The target is the UPF0102 protein EOI86_13195 from Alphaproteobacteria, or possibly one domain of it: MSDTRKQAERRGRWAETFAFLYLVAKGYRPVARRLKTPVGELDLVMRRGEILAVVEVKARPSLDLAAEAISPRQWQRLMRAVEWLTAGRPALARLAIRFDAVLVSGVSIRHVKDAWRP

The starting binder is a nanobody: QVQLQESGGGLVQAGGSLRLSCTVSGRISEFSNLGWFRQAAGKGREFVAAMSLYFGRTYHTDSVKGRFTISKDSAKNTMYLQMNSLKPEDTAVYYCAHNSRTIGGVAEEFMDNWGQGTQVTVSS

In silico complex, binder last:
Amino acid sequence: MSDTRKQAERRGRWAETFAFLYLVAKGYRPVARRLKTPVGELDLVMRRGEILAVVEVKARPSLDLAAEAISPRQWQRLMRAVEWLTAGRPALARLAIRFDAVLVSGVSIRHVKDAWRP
Amino acid sequence: QVQLQESGGGLVQAGGSLRLSCTVSGRISEFSNLGWFRQAAGKGREFVAAMSLYFGRTYHTDSVKGRFTISKDSAKNTMYLQMNSLKPEDTAVYYCAHNSRTIGGVAEEFMDNWGQGTQVTVSS
Repeated sequence: MSDTRKQAERRGRWAETFAFLYLVAKGYRPVARRLKTPVGELDLVMRRGEILAVVEVKARPSLDLAAEAISPRQWQRLMRAVEWLTAGRPALARLAIRFDAVLVSGVSIRHVKDAWRP
Repeated sequence: QVQLQESGGGLVQAGGSLRLSCTVSGRISEFSNLGWFRQAAGKGREFVAAMSLYFGRTYHTDSVKGRFTISKDSAKNTMYLQMNSLKPEDTAVYYCAHNSRTIGGVAEEFMDNWGQGTQVTVSS
């Protein structure tokens, strides 16, 4: 019983770290990790060139299940959160915002660019 | 299709002012980004100023802050660049540009539509 909950928590922590390192290896620079804002939490915010990638990380037993895990309501909250983050930061406010997902199943990882548009 | 036409360029003495206009034909959406870029002879095109309609924000490159002001007249579908305290280094062909395919994003690489350009020459 408690081992299942502990495994799920460990999977989530490992998945976020795996997603972060994976994106750094792809040339993304970190802007924020697990940033709390007044309107929601941002898992990863990464920059590459003129793109500000707002990344939601989902870990599930399969990549198909991970792909189903992010609701339209979650994406809308992330939009408001990145609006907050970029307010008053001209260098970030100029970037093109892209909403991405990183889907993790064990050591399998899929970066879905442009996973949502409003 | 969105089409852009610049006007208002010319010759001006250093310290003077000019107002550039960019008339936009076609649809402008709530996600549109509108920008001004310039290209001096023998140089690459550089960002000057922009506005993001979605965020309600304006941006200016550091060398023009306090001197140039970007604005828009929604009734006439026209964007302006008010250029005050002009310097010889502001001499360039000025282009207006538009994109509506990105949320934010005012860099040259995101611009889909461009005007033909208008020459601004600032004499010393």

The site spans the target's helical residues Met79, Glu83, Thr86, Ala93 and Arg94, strand residues Ile51, Ala96, Ile97 and Phe99, and loop residues Glu50, Ala87, Leu95, Arg117 and Pro118. The nanobody meets it mainly through its CDR2 and CDR3 loops. Numbering runs sequentially along each chain rather than following an antibody scheme. All structures and binding effects here are computed, not measured. Each trial mutates the incumbent, the best design so far, and is compared with it.

Does mutating tyrosine 59 to tryptophan disrupt the binder's association with the target? No, association is predicted to be about the same. In CDR2, Tyr59 rests against the target's Ala93 and Arg94 and hydrogen-bonds to the Ala93 backbone. Tryptophan loses the bond but still covers both residues, so its broader ring may compensate. The starting design remains the incumbent.

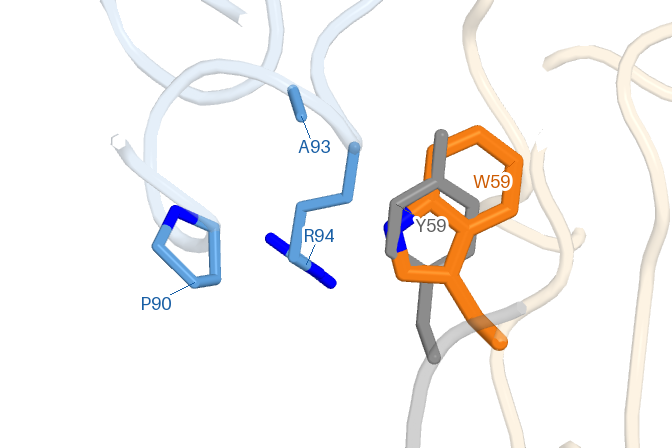
Tyrosine 59 to tryptophan beside Pro90, Ala93 and Arg94, with the old side chain gray, the new one orange and the target's residues blue. Throughout, dashed lines are the polar contacts of just the one model drawn; a bond that most other predictions lack is treated as absent in the text.

Is phenylalanine 110 to asparagine expected to increase affinity? No; a decrease is expected. This CDR3 ring lies against the target's Glu50, Ile51 and Ala96, and the variant cannot be placed reliably on the target. A small polar amide is probably a poor cover for this largely nonpolar patch, and Phe110 stays.

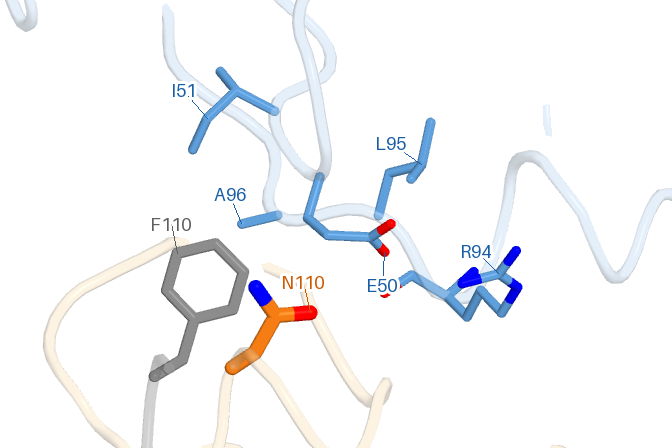
Phenylalanine 110 to asparagine, with the target's Glu50, Ile51 and Ala96.

Would the glycine 104 to threonine variant be expected to bind less well than the incumbent? Yes, weaker binding is predicted. Gly104 only grazes the target's Leu95 and Ala96, but it sits between CDR3 residues that hydrogen-bond to the target's backbone. The variant has no dependable bound model. A branched side chain may crowd this stretch or restrict its shape, and the glycine is kept.

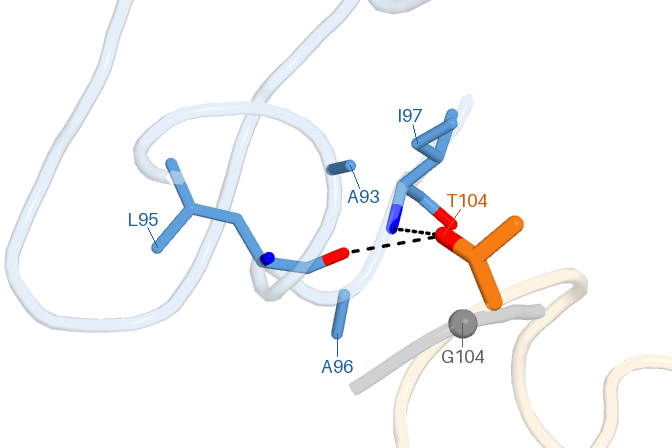
Glycine 104 to threonine, near the target's Leu95, Ala96 and Ile97.

Can one order tyrosine 54 to methionine with arginine 101 to histidine without worrying about losing binding? No, predicted binding drops. Tyr54 in CDR2 leans on the target's Met79, while Arg101 in CDR3 makes a backbone hydrogen bond to the target's Arg117. How the double mutant sits is uncertain, and either change could be responsible. Neither is carried forward.

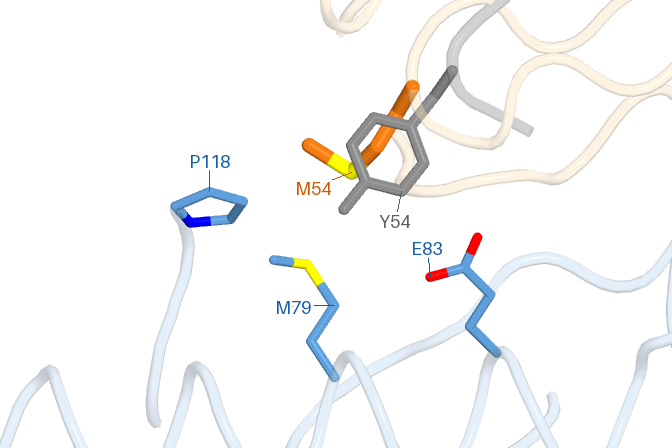
Tyrosine 54 to methionine, with the target's Met79, Glu83 and Pro118.

Should tyrosine 54 to phenylalanine be considered a gain-of-binding variant? No, it is predicted to lose binding. Phenylalanine keeps the ring that meets the target's Met79, yet no convincing complex emerges. Only the hydroxyl is removed, which suggests that it matters, although it has no modelled hydrogen bond to the target that would explain why. Tyr54 stays.

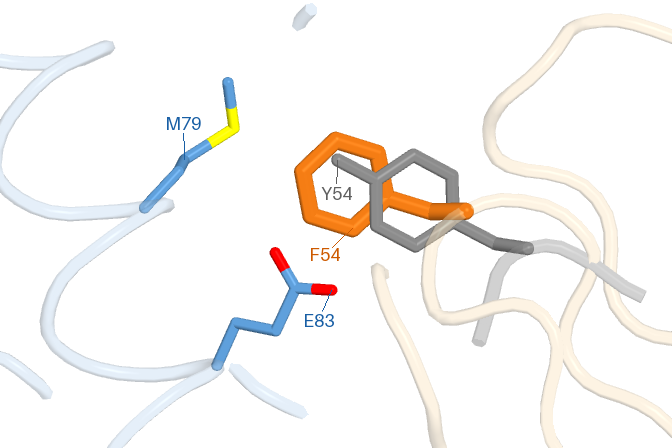
Tyrosine 54 to phenylalanine, beside the target's Met79 and Glu83.

Does glycine 105 to threonine, together with phenylalanine 110 to tyrosine, disrupt association? Yes, association is predicted to weaken. Gly105 hydrogen-bonds backbone to backbone with the target's Arg94 and Leu95, a close approach that may leave little room for threonine. Tyrosine, meanwhile, adds a polar group to the ring that covers the target's Ile51 and Ala96. With the variant's placement unresolved, the two effects cannot be separated, and the incumbent stands.

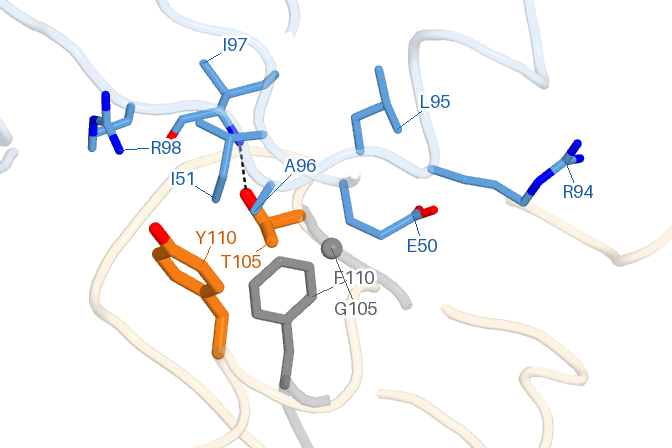
Glycine 105 to threonine and phenylalanine 110 to tyrosine, with the target's Glu50, Ile51, Arg94, Leu95 and Ala96.

Are tyrosine 54 to glutamate and tyrosine 59 to aspartate together expected to raise affinity? No; a decrease is expected. The pair trades the rings lying on the target's Met79, Ala93 and Arg94 for smaller, charged groups, and the model settles on no clear binding mode. Lost surface coverage is a plausible cause. Both tyrosines remain.

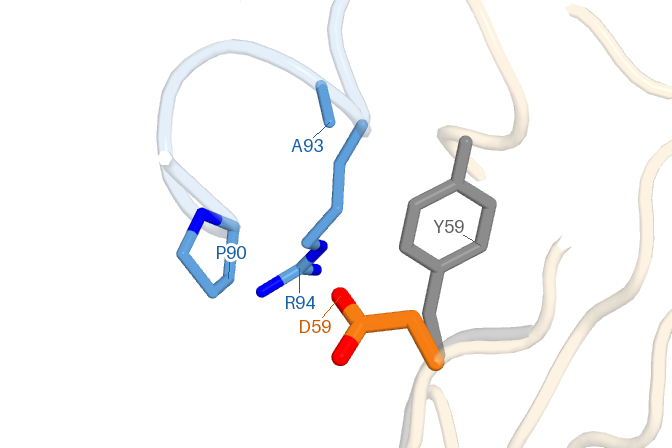
Tyrosine 59 to aspartate, laid onto the earlier design's pose near the target's Pro90, Ala93 and Arg94.

Would a variant combining tyrosine 54 to aspartate with glycine 105 to aspartate be predicted to bind less well than the incumbent? Yes, weaker binding is expected. One carboxylate replaces the ring on the target's Met79, and the other enters the backbone pairing with its Arg94 and Leu95. Either could be costly to bury, though the bound arrangement is too uncertain to tell. The pair is dropped.

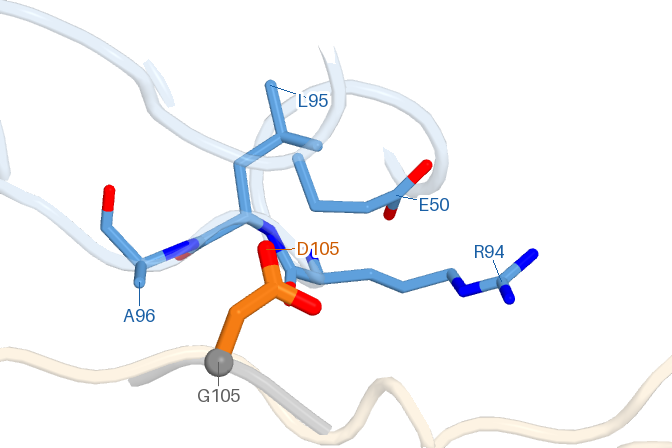
Glycine 105 to aspartate, laid onto the earlier design's pose by the target's Glu50, Arg94, Leu95 and Ala96.

Can one order phenylalanine 31 to leucine with glycine 104 to lysine and count on keeping binding? No, binding is predicted to fall. Phe31 in CDR1 touches the target's Pro118, and aromatic rings often pair well with proline. No trustworthy complex results. The loss fits a preference for glycine at 104, as with threonine, but leucine may contribute too. Neither is kept.

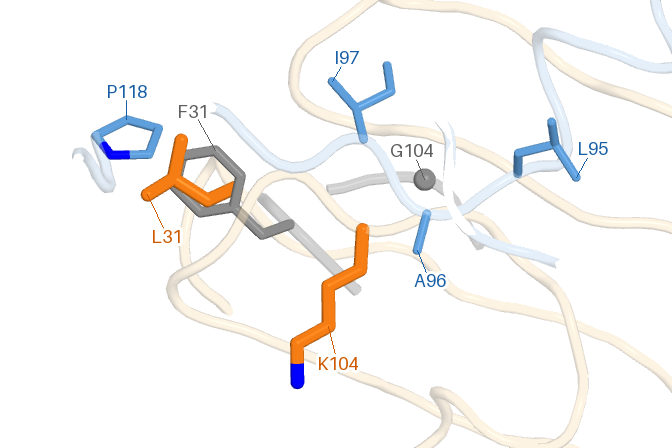
Phenylalanine 31 to leucine and glycine 104 to lysine, with the target's Leu95, Ala96, Ile97 and Pro118.

Should phenylalanine 55 to leucine with glutamate 109 to lysine count as a gain-of-binding variant? Yes, it gains predicted binding. In CDR2, Phe55 contacts the target's Glu83 and Ile97; leucine keeps only Glu83, while neighboring Tyr54 now also reaches the target's Pro118. In CDR3, residue 109 lies against the target's Glu50 before and after, so lysine replaces a like charge with an opposite one. That plausibly helps, although no salt bridge is seen and neither mutation is tested alone. The pair becomes the incumbent.

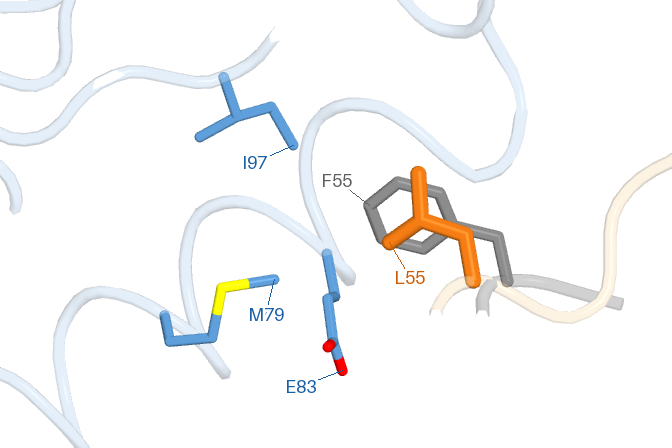
Phenylalanine 55 to leucine, with the target's Met79, Glu83 and Ile97.

Does serine 100 to glutamate disrupt association? Yes, the prediction is a severe disruption. Ser100 in CDR3 has no lasting contact with the target, and the variant cannot be positioned with any assurance. The contacts do not explain the loss, though a larger, charged side chain might unsettle the loop in this particular design. The incumbent is unchanged.

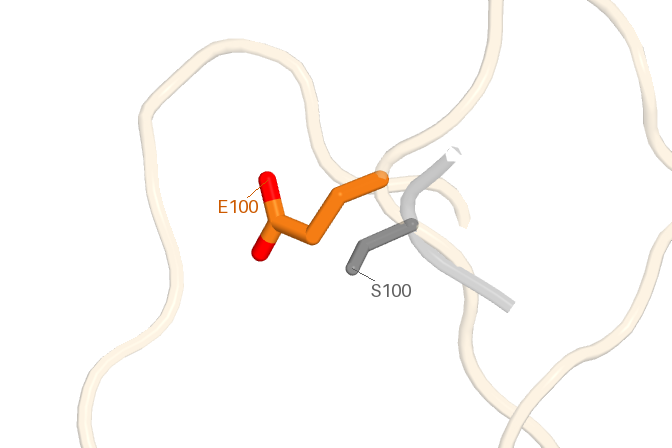
Serine 100 to glutamate, with no target residue close enough to be drawn.

Is arginine 101 to phenylalanine with glycine 105 to serine expected to increase affinity? No; a large decrease is expected. Both positions make backbone hydrogen bonds in the incumbent, Arg101 to the target's Arg117 and Gly105 to its Leu95. Side chains can shift such bonds by changing a loop's shape, but the variant yields no reliable structure in which to check this. Both mutations are discarded.

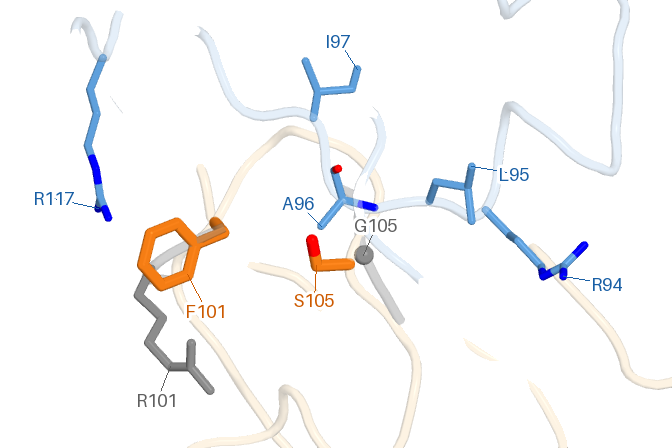
Arginine 101 to phenylalanine and glycine 105 to serine, laid onto the earlier design's pose with the target's Arg94, Leu95 and Arg117.

Would the leucine 34 to methionine variant be expected to bind less well than the incumbent? No; better binding is predicted. Neither side chain at this CDR1 position makes steady contact with the target, yet the binder's Leu55 now reaches the target's Ile97. The effect is presumably indirect, with the flexible methionine adjusting how the loops are supported. Met34 joins Leu55 and Lys109 in the new incumbent.

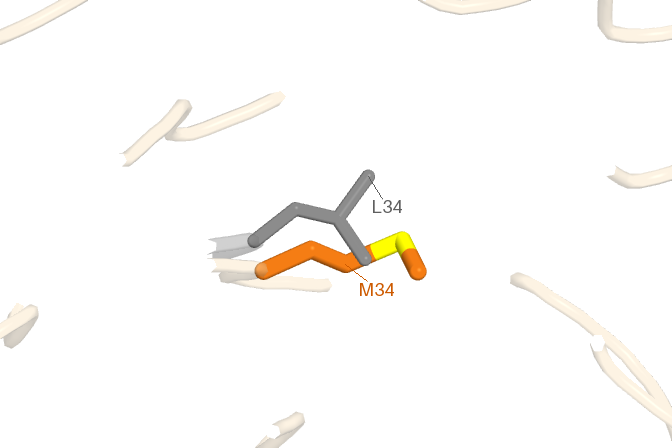
Leucine 34 to methionine, with no target residue near enough to show.

Can one order serine 100 to glutamate with methionine 111 to phenylalanine without fear of losing binding? Yes, predicted binding improves greatly. Where Ser100 only brushes the target's Arg117, Glu100 makes a backbone hydrogen bond to it, and the binder's Val106 regains a backbone bond with the target's Arg94. Residue 111 in CDR3 has no steady target contact in either form.

The same glutamate fared badly earlier, without Met34 or Phe111, so its effect appears to depend on its surroundings. Phe111 may help shape the loop, but its share is not isolated. Both mutations enter the incumbent.

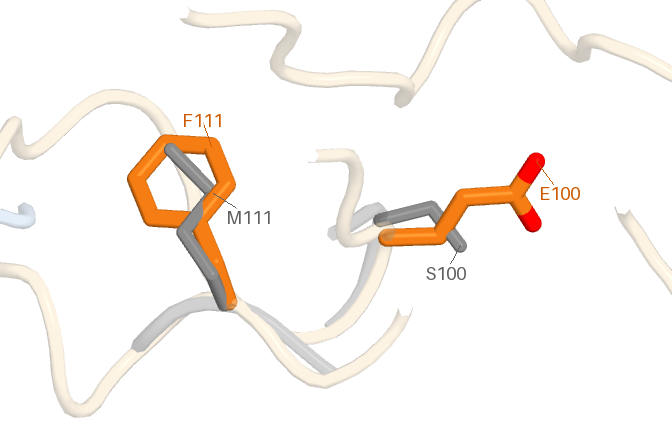
Serine 100 to glutamate and methionine 111 to phenylalanine, with no target residue within drawing range.

Should isoleucine 103 to tyrosine be considered a gain-of-binding variant? No, it suffers a large predicted loss. Ile103 in CDR3 nestles against the target's Ile97, Phe99 and Pro118 and shares a backbone hydrogen bond with Ile97. Tyrosine keeps all of this, reaches the target's Met79 and hydrogen-bonds to its Glu83. Elsewhere, however, the binder's Leu55 loses Ile97 and Glu100 loses its bond to Arg117. The bulky ring seems to win local contacts at the expense of the wider fit, and Ile103 stays.

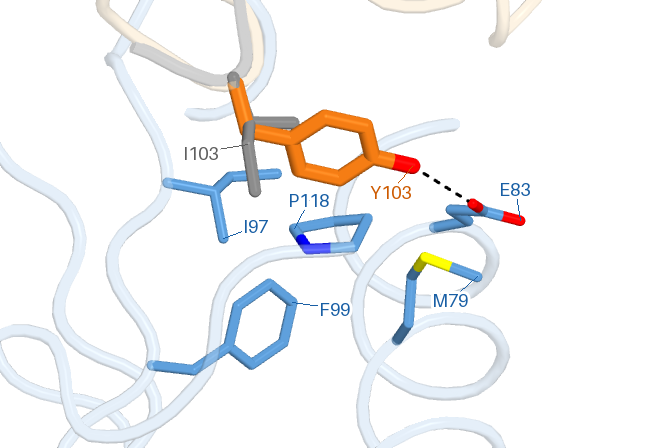
Isoleucine 103 to tyrosine, among the target's Met79, Glu83, Ile97, Phe99 and Pro118.

Does glutamate 100 to glutamine with glycine 105 to glutamate disrupt association? Yes, modelled association is much weaker. Glutamine removes the charge from the residue bonded to the target's Arg117. Gly105 now only skims the target's Arg94, Leu95 and Ala96, but glutamate brings bulk and charge to that stretch. The variant's position is undetermined and either mutation could be at fault, so the incumbent holds.

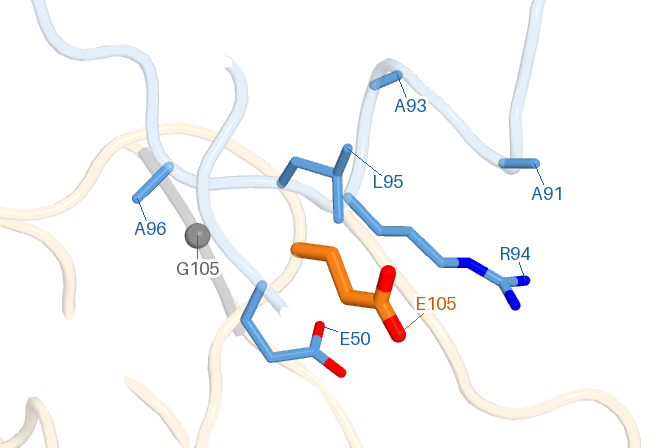
Glycine 105 to glutamate, laid onto the earlier design's pose near the target's Glu50, Arg94, Leu95 and Ala96.

Is arginine 57 to tyrosine with tyrosine 59 to histidine expected to increase affinity? No; a large decrease is expected. Arg57 in CDR2 hydrogen-bonds to the target's Thr86 and Glu83 backbone. Tyrosine keeps these bonds, adds one to the Ala87 backbone and rests on Thr86 and Ala93, while histidine preserves the contacts of Tyr59.

Farther off, the binder's Ile103 picks up the target's Met79, but Tyr54 loses Pro118, Leu55 loses Ile97 and Glu100 loses its bond to Arg117. Again, a shift in the overall fit may outweigh local gains. The pair is not adopted.

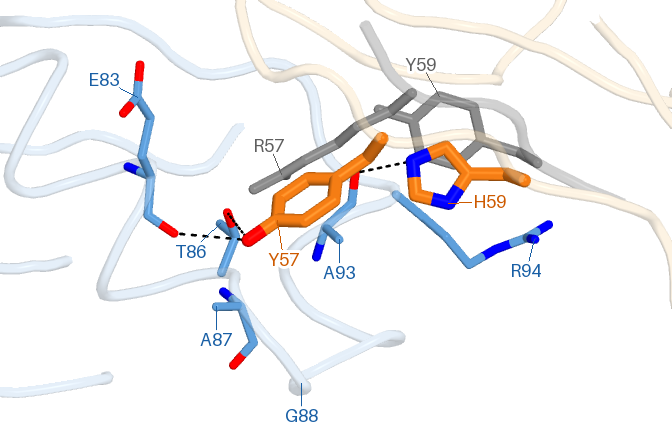
Arginine 57 to tyrosine and tyrosine 59 to histidine, with the target's Glu83, Thr86, Ala87, Ala93 and Arg94.

The best design overall carries Met34, Leu55, Glu100, Lys109 and Phe111. Its interface is modelled with confidence, and it is predicted to bind far better than the start: QVQLQESGGGLVQAGGSLRLSCTVSGRISEFSNMGWFRQAAGKGREFVAAMSLYLGRTYHTDSVKGRFTISKDSAKNTMYLQMNSLKPEDTAVYYCAHNERTIGGVAEKFFDNWGQGTQVTVSS

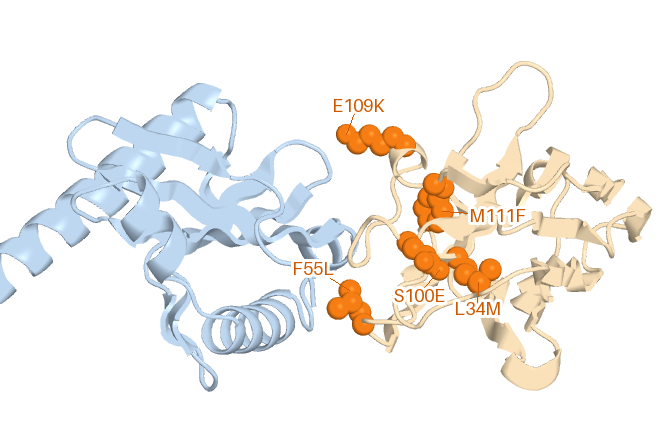
The final complex, with the target pale blue, the binder pale orange and the side chains that differ from the start as orange spheres.

Against this target, the predictions favor a CDR3 that pairs backbone to backbone with the target's Ile97 and Arg94, through the binder's Ile103 and Val106, and reaches its Arg117 through Glu100 and Arg101. They favor a compact hydrophobic side chain at 103, phenylalanine at 110 over the target's Ile51 and Ala96, and glycines at 104 and 105, although 105 is never changed alone. In CDR2 they favor tyrosine at 54 against the target's Met79 and Pro118, and a large aromatic at 59 over its Ala93 and Arg94. Arg57 supplies hydrogen bonds to the target's helix, and Phe31 in CDR1 also covers Pro118.

Leu55 and a positive Lys109 beside the target's Glu50 are favored as a pair, and Glu100 is favored only in the company of Met34 and Phe111, so residues away from the target deserve attention too. The predictions argue against side chains on the CDR3 glycines, small polar or acidic replacements for the interface rings, and added bulk that gains nearby contacts while loosening the hold on the target's Ile97 and Arg117.